A lone arginine is the only helical residue in a binding site otherwise built from strands and loops. The site belongs to an alkaline proteinase inhibitor/outer membrane lipoprotein Omp19 domain-containing protein from Sphingomonadales.

The target sequence, possibly one domain of that protein, is: MAAFASGAKPAAAQVPAAGAADMAGDWTVDLRPSLDDAAYSQPMSLAVSDDRTLSGEFYGSPILAGRAGTSQGRTCAAFRTEDGSGPYHHSACLVEGRLVGQSWGEGRGFVLAWTAERD

The starting minibinder, 66 residues long, is: MTEEEYRELFDEFMAEFFKLQKTNPARAHVRFQRFKDAFLASGVFTEEEFQEMYEESVEEYERAAQ

The two are predicted to dock like this:
């Protein structure tokens, strides 16, 4: 008998949880380096197109390129912005209705972890 | 505050920023962004002028570190 890969699942029975479109919306990003620091947050607006291209704005900078997708049961995005200090590379995943992410500021060599709450 | 007082504030901030940048760059970044937001909220300098001041400060720091 030809083996049906035992890990194969019918697409209808395994429709993933809500996908890339769930990244869309208005978010408030908590940028405190430590949760004990004084409050510091910034807005982010995300739009997701039919081809999963991500656009919008983070901290007043337009998203220059980005994409959202679902794999391994997670819906995540990766996107870029830049300002006078150089390029920033961001990624985030949906976790229990929040975004859990980080930013790599290439010009100054930092990684800043953050979370975001939907407005 | 006068324009001159804001320039002194900028210089004092940048000196501390460079020290923090060496040991905790993520914290330094957040402090820079908070400072920039407050500094520009004064309306005394444009964002372009702030960028020029910043670039000059970085250049001076890099020369001194040679």
């Amino acid at each position: 008998m030809a083996a049906f890969a035992s890990g194969a699942k019918p697409a209808a029975a395994q429709v993933p949880a809500a996908g890339a479109a769930d990244m869309a919306g208005d978010w408030t990003v908590d940028l405190r380096p430590s949760l004990d620091d004084a409050a510091y947050s910034q807005p982010m607006s995300l739009a997701v197109s039919d081809d999963r291209t991500l656009s919008g704005e983070f901290y007043g900078s337009p998203i220059l390129a980005g994409r959202a997708g679902t794999s391994q049961g997670r819906t995540c995005a990766a996107f870029r912005t830049e300002d006078g200090s150089g390029p920033y590379h961001h990624s985030a995943c949906l976790v229990e209705g929040r975004l859990v992410g980080q930013s790599w500021g290439e010009g100054r060599g930092f990684v800043l972890a953050w979370t975001a709450e939907r407005d | 505050m006068t324009e001159e007082e804001y320039r002194e504030l900028f210089d004092e901030f940048m000196a501390e920023f460079f020290k923090l940048q060496k040991t905790n760059p993520a914290r330094a970044h957040v402090r820079f962004q908070r400072f920039k937001d407050a500094f520009l909220a004064s309306g005394v300098f444009t964002e372009e002028e702030f960028q020029e001041m910043y670039e000059e400060s970085v250049e001076e720091y890099e020369r001194a570190a040679q």

All structures and outcomes here are computed predictions, and real binding may differ.

The binder's second helix makes most of the contacts, lying across target Pro33, Tyr40, Tyr59, Tyr88, Phe110 and Leu112. The first and third helices both reach that arginine, target Arg108. Each candidate carries one or more swaps in the binder and is compared with the parent sequence, the best design so far.

Arg34Gln shortens a second-helix residue that rests on target Tyr40 and hydrogen-bonds to the backbone of target Ala39. The candidate ranks higher and becomes the parent sequence. Gln34 keeps only the Tyr40 contact, and hydrogen bonds are lost elsewhere too, so the contacts do not explain the gain.

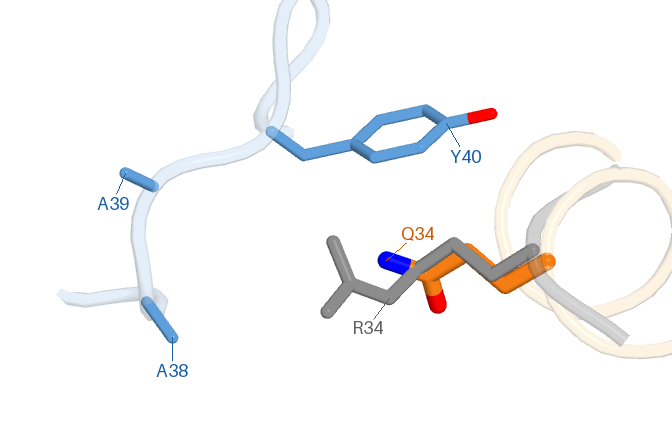
Arg34Gln beside target Ala39 and Tyr40, with the old side chain gray, the new one orange and target residues blue. In every panel, a dashed line is a polar contact in that particular model; the text follows the consensus of the predictions, so the two can differ.

Gln33Phe replaces the neighboring glutamine, which touches target Tyr59. This ranks lower. The ring reaches target Tyr88 as well, but binder His29 loses its own contact there, suggesting that the added bulk disturbs its neighbors.

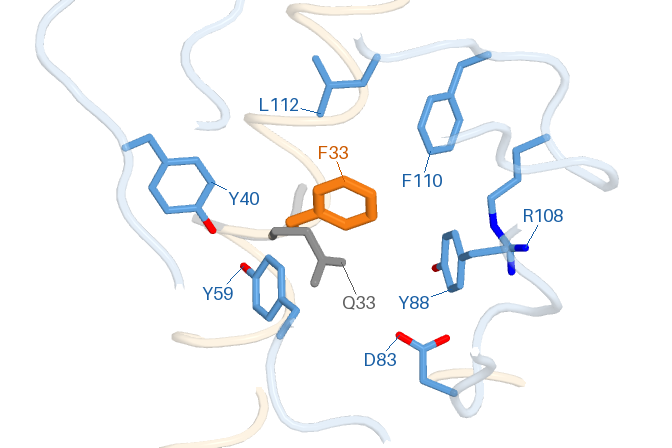
Gln33Phe among target Tyr40, Tyr59 and Tyr88.

Gln33Asn instead trims the side chain facing target Tyr59 by a carbon. The ranking is about the same, and glutamine stays. Asparagine still meets Tyr59, so a shorter amide seems adequate.

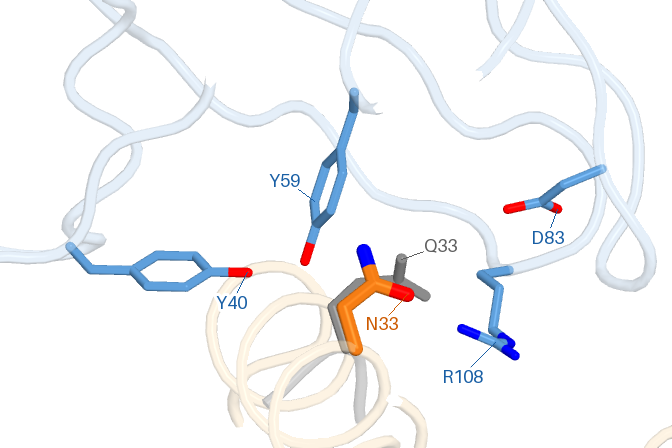
Gln33Asn near target Tyr40, Tyr59 and Asp83.

Ala26Glu puts an acid early in the second helix, where alanine touches target Leu112. It ranks level with the parent sequence and is not kept. Glutamate adds contacts with target Phe110 and Val111, including a hydrogen bond to the Val111 backbone. The cost of partly burying a charge may offset these gains.

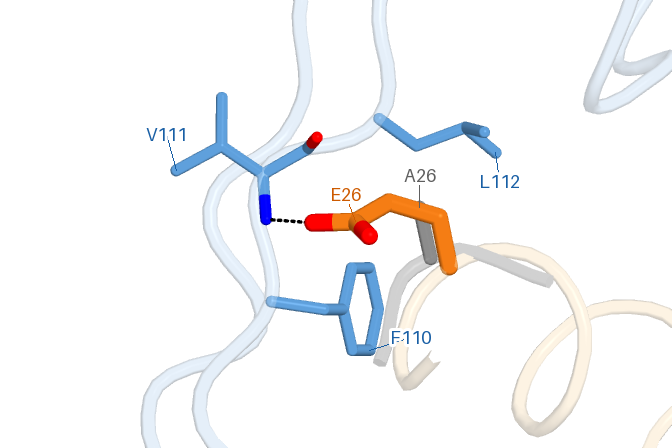
Ala26Glu alongside target Phe110, Val111 and Leu112.

Leu20Glu/Lys22Arg/Arg27Lys/Gln34Arg alters two first-helix positions without steady target contact, the arginine that meets target Pro33 and Asp37, and the glutamine on target Tyr40. Together they rank lower. Lys27 preserves its predecessor's contacts, Arg34 regains its bond to target Ala39, and binder Ala26 leaves target Leu112. Undoing the earlier gain at position 34 may contribute, but no swap is isolated.

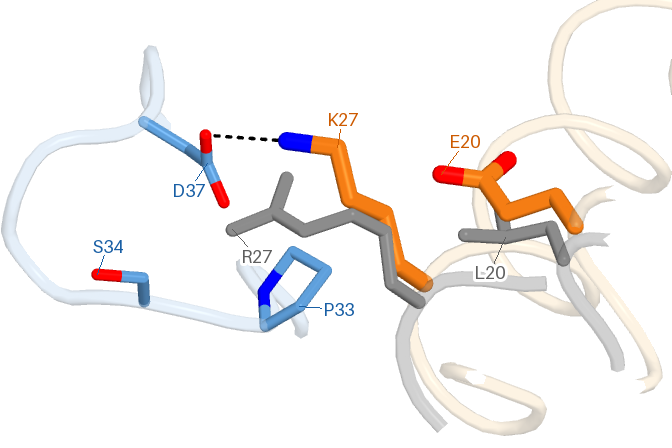
Arg27Lys and Leu20Glu, shown with target Pro33, Ser34 and Asp37.

Ala26Phe brings a ring to the alanine position against target Leu112. The candidate ranks far lower. The binder can no longer be placed reliably on the target, perhaps because a rigid ring cannot fit where flexible glutamate can.

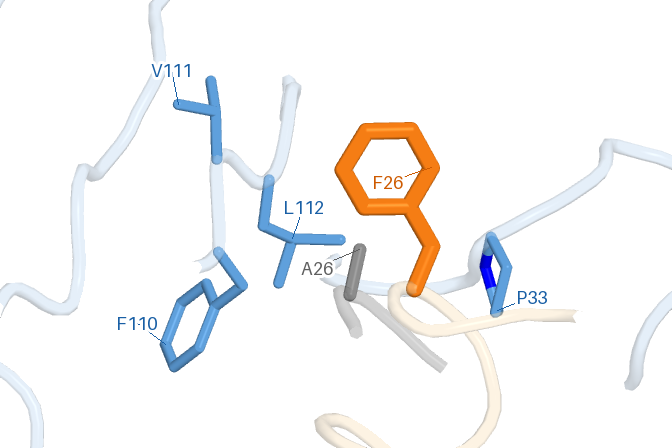
Ala26Phe with target Pro33, Phe110 and Leu112.

Gln21Val/Pro25Ile/Ala26Ile/Gln34Tyr changes residues touching target Arg108, Phe110, Leu112 and Tyr40, respectively. This set ranks far below the parent sequence, and its predicted placement is too uncertain to read contacts from. Crowding at position 26 is plausible, though any of the swaps could be responsible.

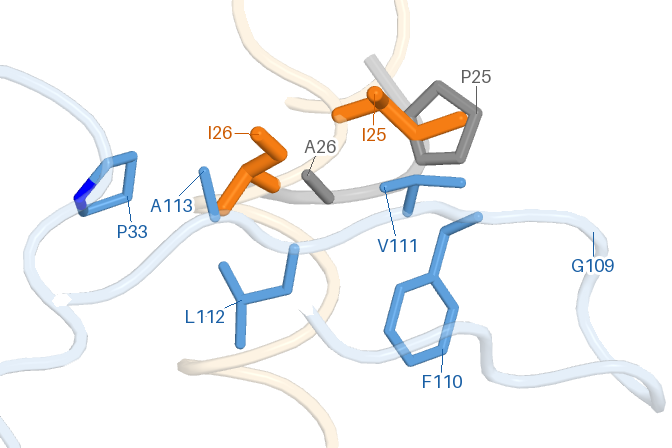
Ala26Ile and Pro25Ile near target Gly109, Phe110 and Leu112.

Gln21Tyr enlarges a first-helix residue lying against target Arg108. It ranks lower. Tyrosine retains that contact and hydrogen-bonds to the arginine's backbone, which leaves the drop unexplained.

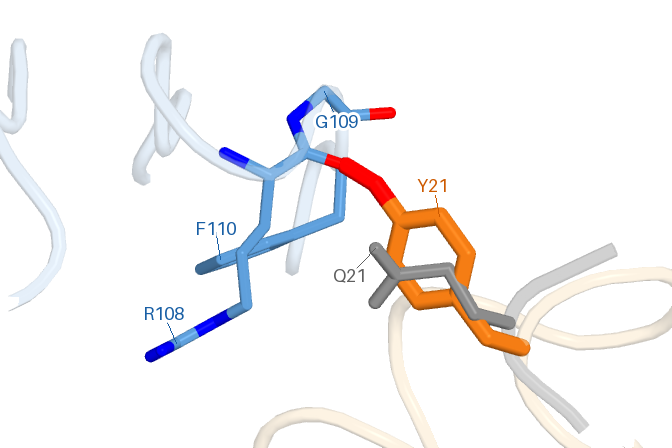
Gln21Tyr beside target Arg108, Gly109 and Phe110.

Gln51Trp replaces a third-helix glutamine that touches target Gly84 and hydrogen-bonds to its backbone. The result ranks higher, and the swap is carried forward. Tryptophan gives up the bond but spreads across target Asp83, Gly84 and Ser85, while binder Tyr54 settles against target Ser85 and Arg108. Glycine leaves a loop's backbone exposed, which probably suits a broad, flat ring.

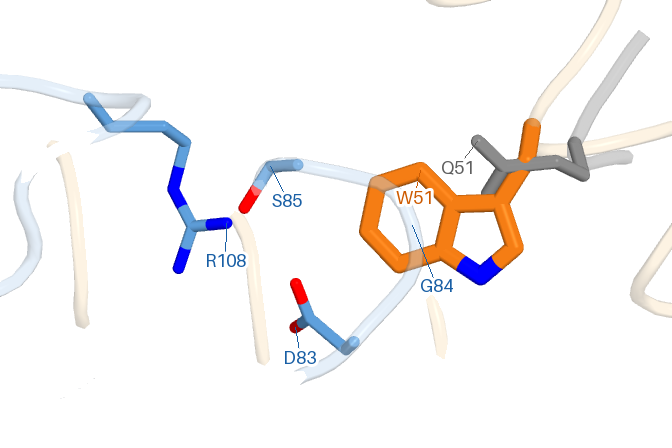
Gln51Trp at target Asp83, Gly84 and Ser85.

Ala38Glu adds a charge at a second-helix position with no lasting target contact. The ranking hardly moves, so the parent sequence stands. Glutamate finds no partner either, presumably why it matters little.

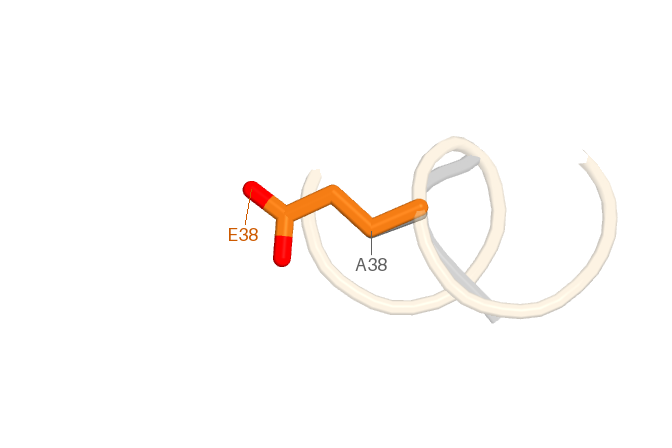
Ala38Glu, with no target residue near enough to draw.

Val30Met lengthens a second-helix residue nestled among target Pro33, Tyr40 and Leu112. The candidate ranks lower. Methionine loses Leu112, suggesting that a long, unbranched chain fits this hydrophobic patch less snugly.

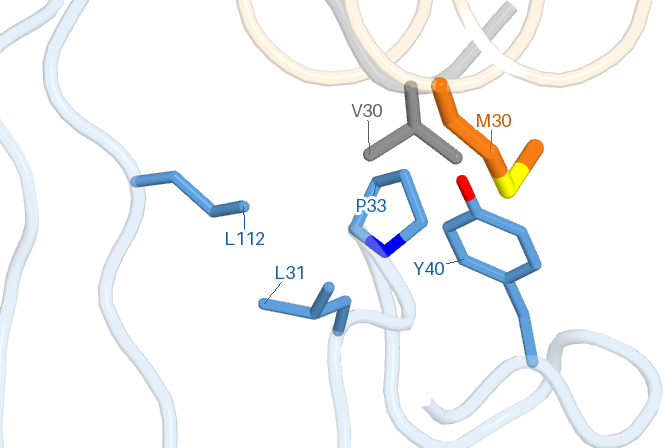
Val30Met amid target Pro33, Tyr40 and Leu112.

Arg27Leu exchanges the second-helix arginine that leans on target Pro33 and forms a salt bridge with target Asp37. A lower ranking follows. Leucine still touches the proline but cannot pair with the acid, so the missing salt bridge is the likely cost.

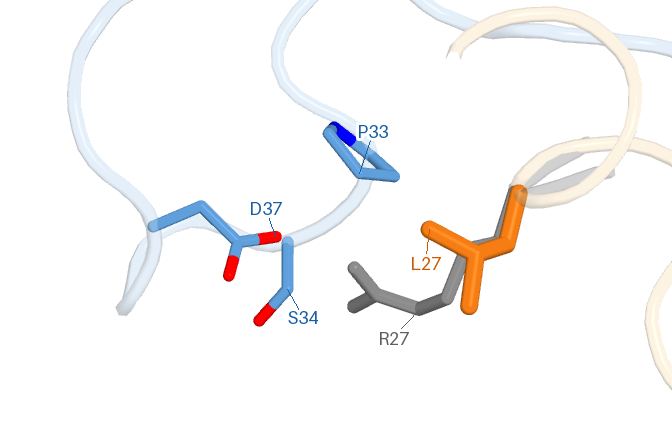
Arg27Leu facing target Pro33, Ser34 and Asp37.

Ala15Leu/Phe32Arg/Gln33Leu/Ala38Glu changes two alanines without steady target contact, the phenylalanine against target Arg108 and the glutamine against target Tyr59. The combination ranks higher, and all four swaps enter the parent sequence. Leu33 touches target Tyr40 and Tyr59, and its backbone hydrogen-bonds to Tyr40. Arg32 meets target Ser85 but sits near the like charge of Arg108, while Leu15 and Glu38 stay off the interface. Leucine's hydrophobic fit against the tyrosines is an appealing explanation, although the credit belongs to the group.

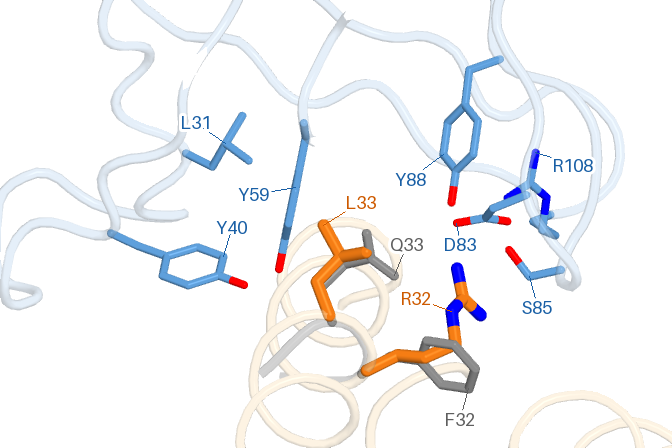
Gln33Leu and Phe32Arg with target Tyr40, Tyr59, Ser85 and Arg108.

Leu33Tyr puts an aromatic side chain where leucine meets target Tyr40 and Tyr59. It ranks lower. Tyrosine hydrogen-bonds to target Asp83, Ser85 and Tyr88, but the backbone bond to Tyr40 disappears. As with phenylalanine earlier, a ring may be too bulky here, whatever contacts it adds.

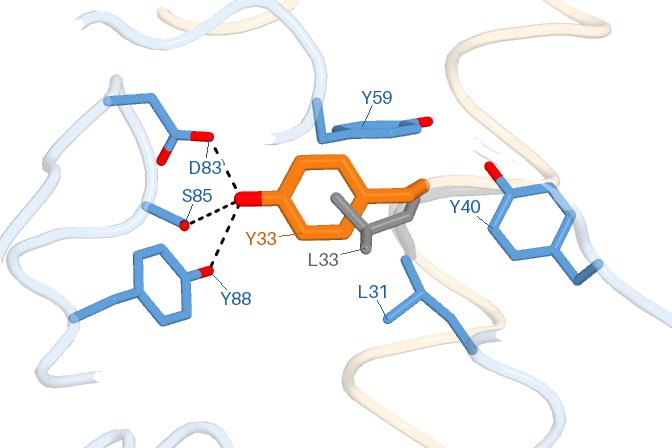
Leu33Tyr among target Tyr40, Tyr59, Asp83, Ser85 and Tyr88.

Val30Ile adds a carbon to the valine between target Pro33, Tyr40 and Leu112. The two versions rank about equally, and valine remains. Isoleucine holds those contacts and reaches target Leu31, but binder Leu33 loses its hold on Tyr40, so gain and loss may cancel.

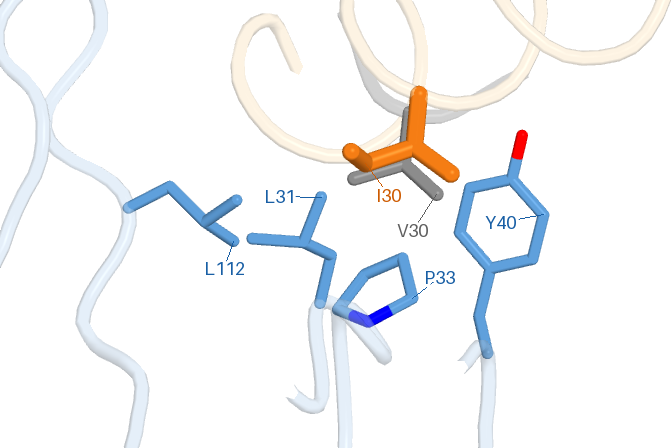
Val30Ile with target Leu31, Pro33, Tyr40 and Leu112.

Trp51Gln returns glutamine to the position covering target Asp83, Gly84 and Ser85. This candidate ranks far lower. Glutamine recovers its hydrogen bond to the Gly84 backbone but touches only that residue, supporting the inference that broad coverage of the loop is worth more than the bond.

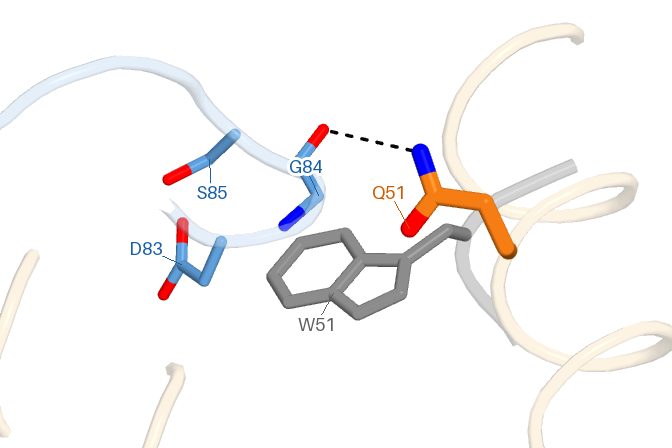
Trp51Gln beside target Asp83, Gly84 and Ser85.

His29Phe changes the second-helix ring lying against target Tyr88, Phe110 and Leu112. The swap ranks lower. Phenylalanine has the same partners, while binder Arg32 gains polar contacts and binder Leu33 loses its backbone bond. The contacts give no clear reason, though histidine's smaller, polar ring may fit better.

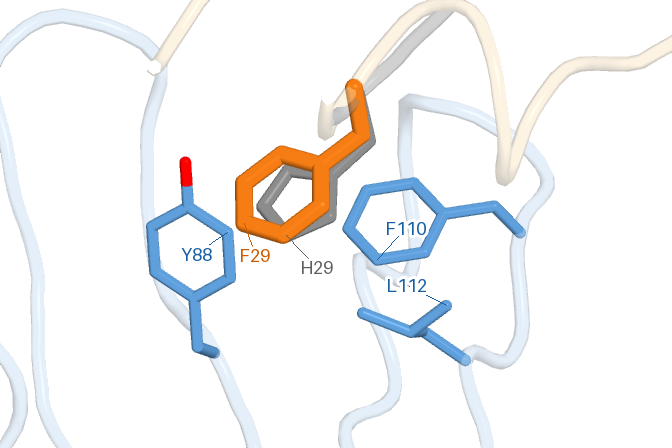
His29Phe against target Tyr88, Phe110 and Leu112.

Arg32Leu removes the charge from a residue touching target Ser85, close to target Arg108. The ranking is essentially unchanged, and arginine is retained. Leucine only grazes Ser85, so relief from charge repulsion may be balanced by lost contact.

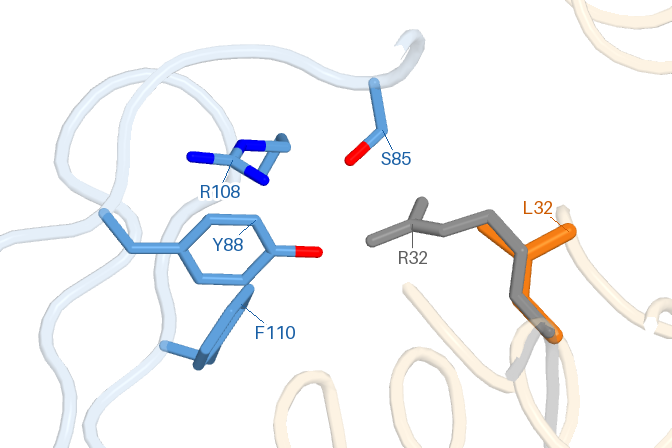
Arg32Leu near target Ser85, Tyr88 and Arg108.

The best design overall carries Ala15Leu/Phe32Arg/Gln33Leu/Arg34Gln/Ala38Glu/Gln51Trp. It ranks far higher than the starting design, and its interface is predicted with confidence.

Its sequence is: MTEEEYRELFDEFMLEFFKLQKTNPARAHVRRLQFKDEFLASGVFTEEEFWEMYEESVEEYERAAQ

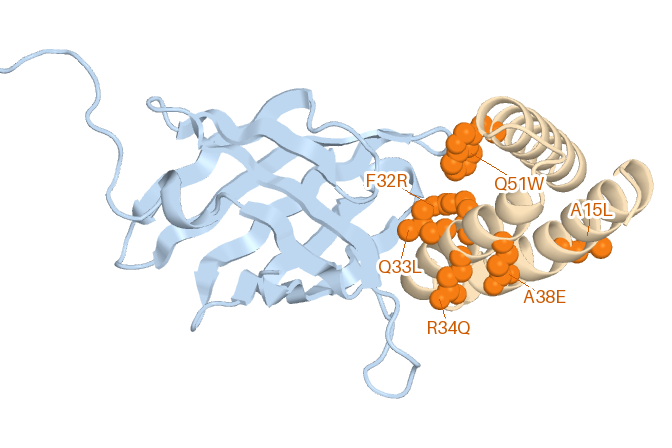
The final complex, with the target pale blue, the binder pale orange and side chains that differ from the start as orange spheres.

The predictions favor a binder whose second helix fits closely against the target's hydrophobic residues, with a third-helix tryptophan at position 51 covering the target loop from Asp83 to Ser85. Along the second helix, they favor a positive charge at 27 for target Asp37, histidine over phenylalanine at 29, and a compact, branched valine or isoleucine at 30. Position 33 suits a nonaromatic side chain such as leucine against target Tyr40 and Tyr59, and 34 does better with glutamine than arginine. Binder Asp37 hydrogen-bonds to those same tyrosines, though no swap tests it, while positions 32 and 38 tolerate some variation.

The predictions argue against phenylalanine at binder position 26, aromatic rings at 33, tyrosine at 21, methionine at 30, and giving up the salt bridge at 27 or the tryptophan at 51. On this surface, a side chain's fit appears to be a better guide to predicted binding than the hydrogen bonds it adds.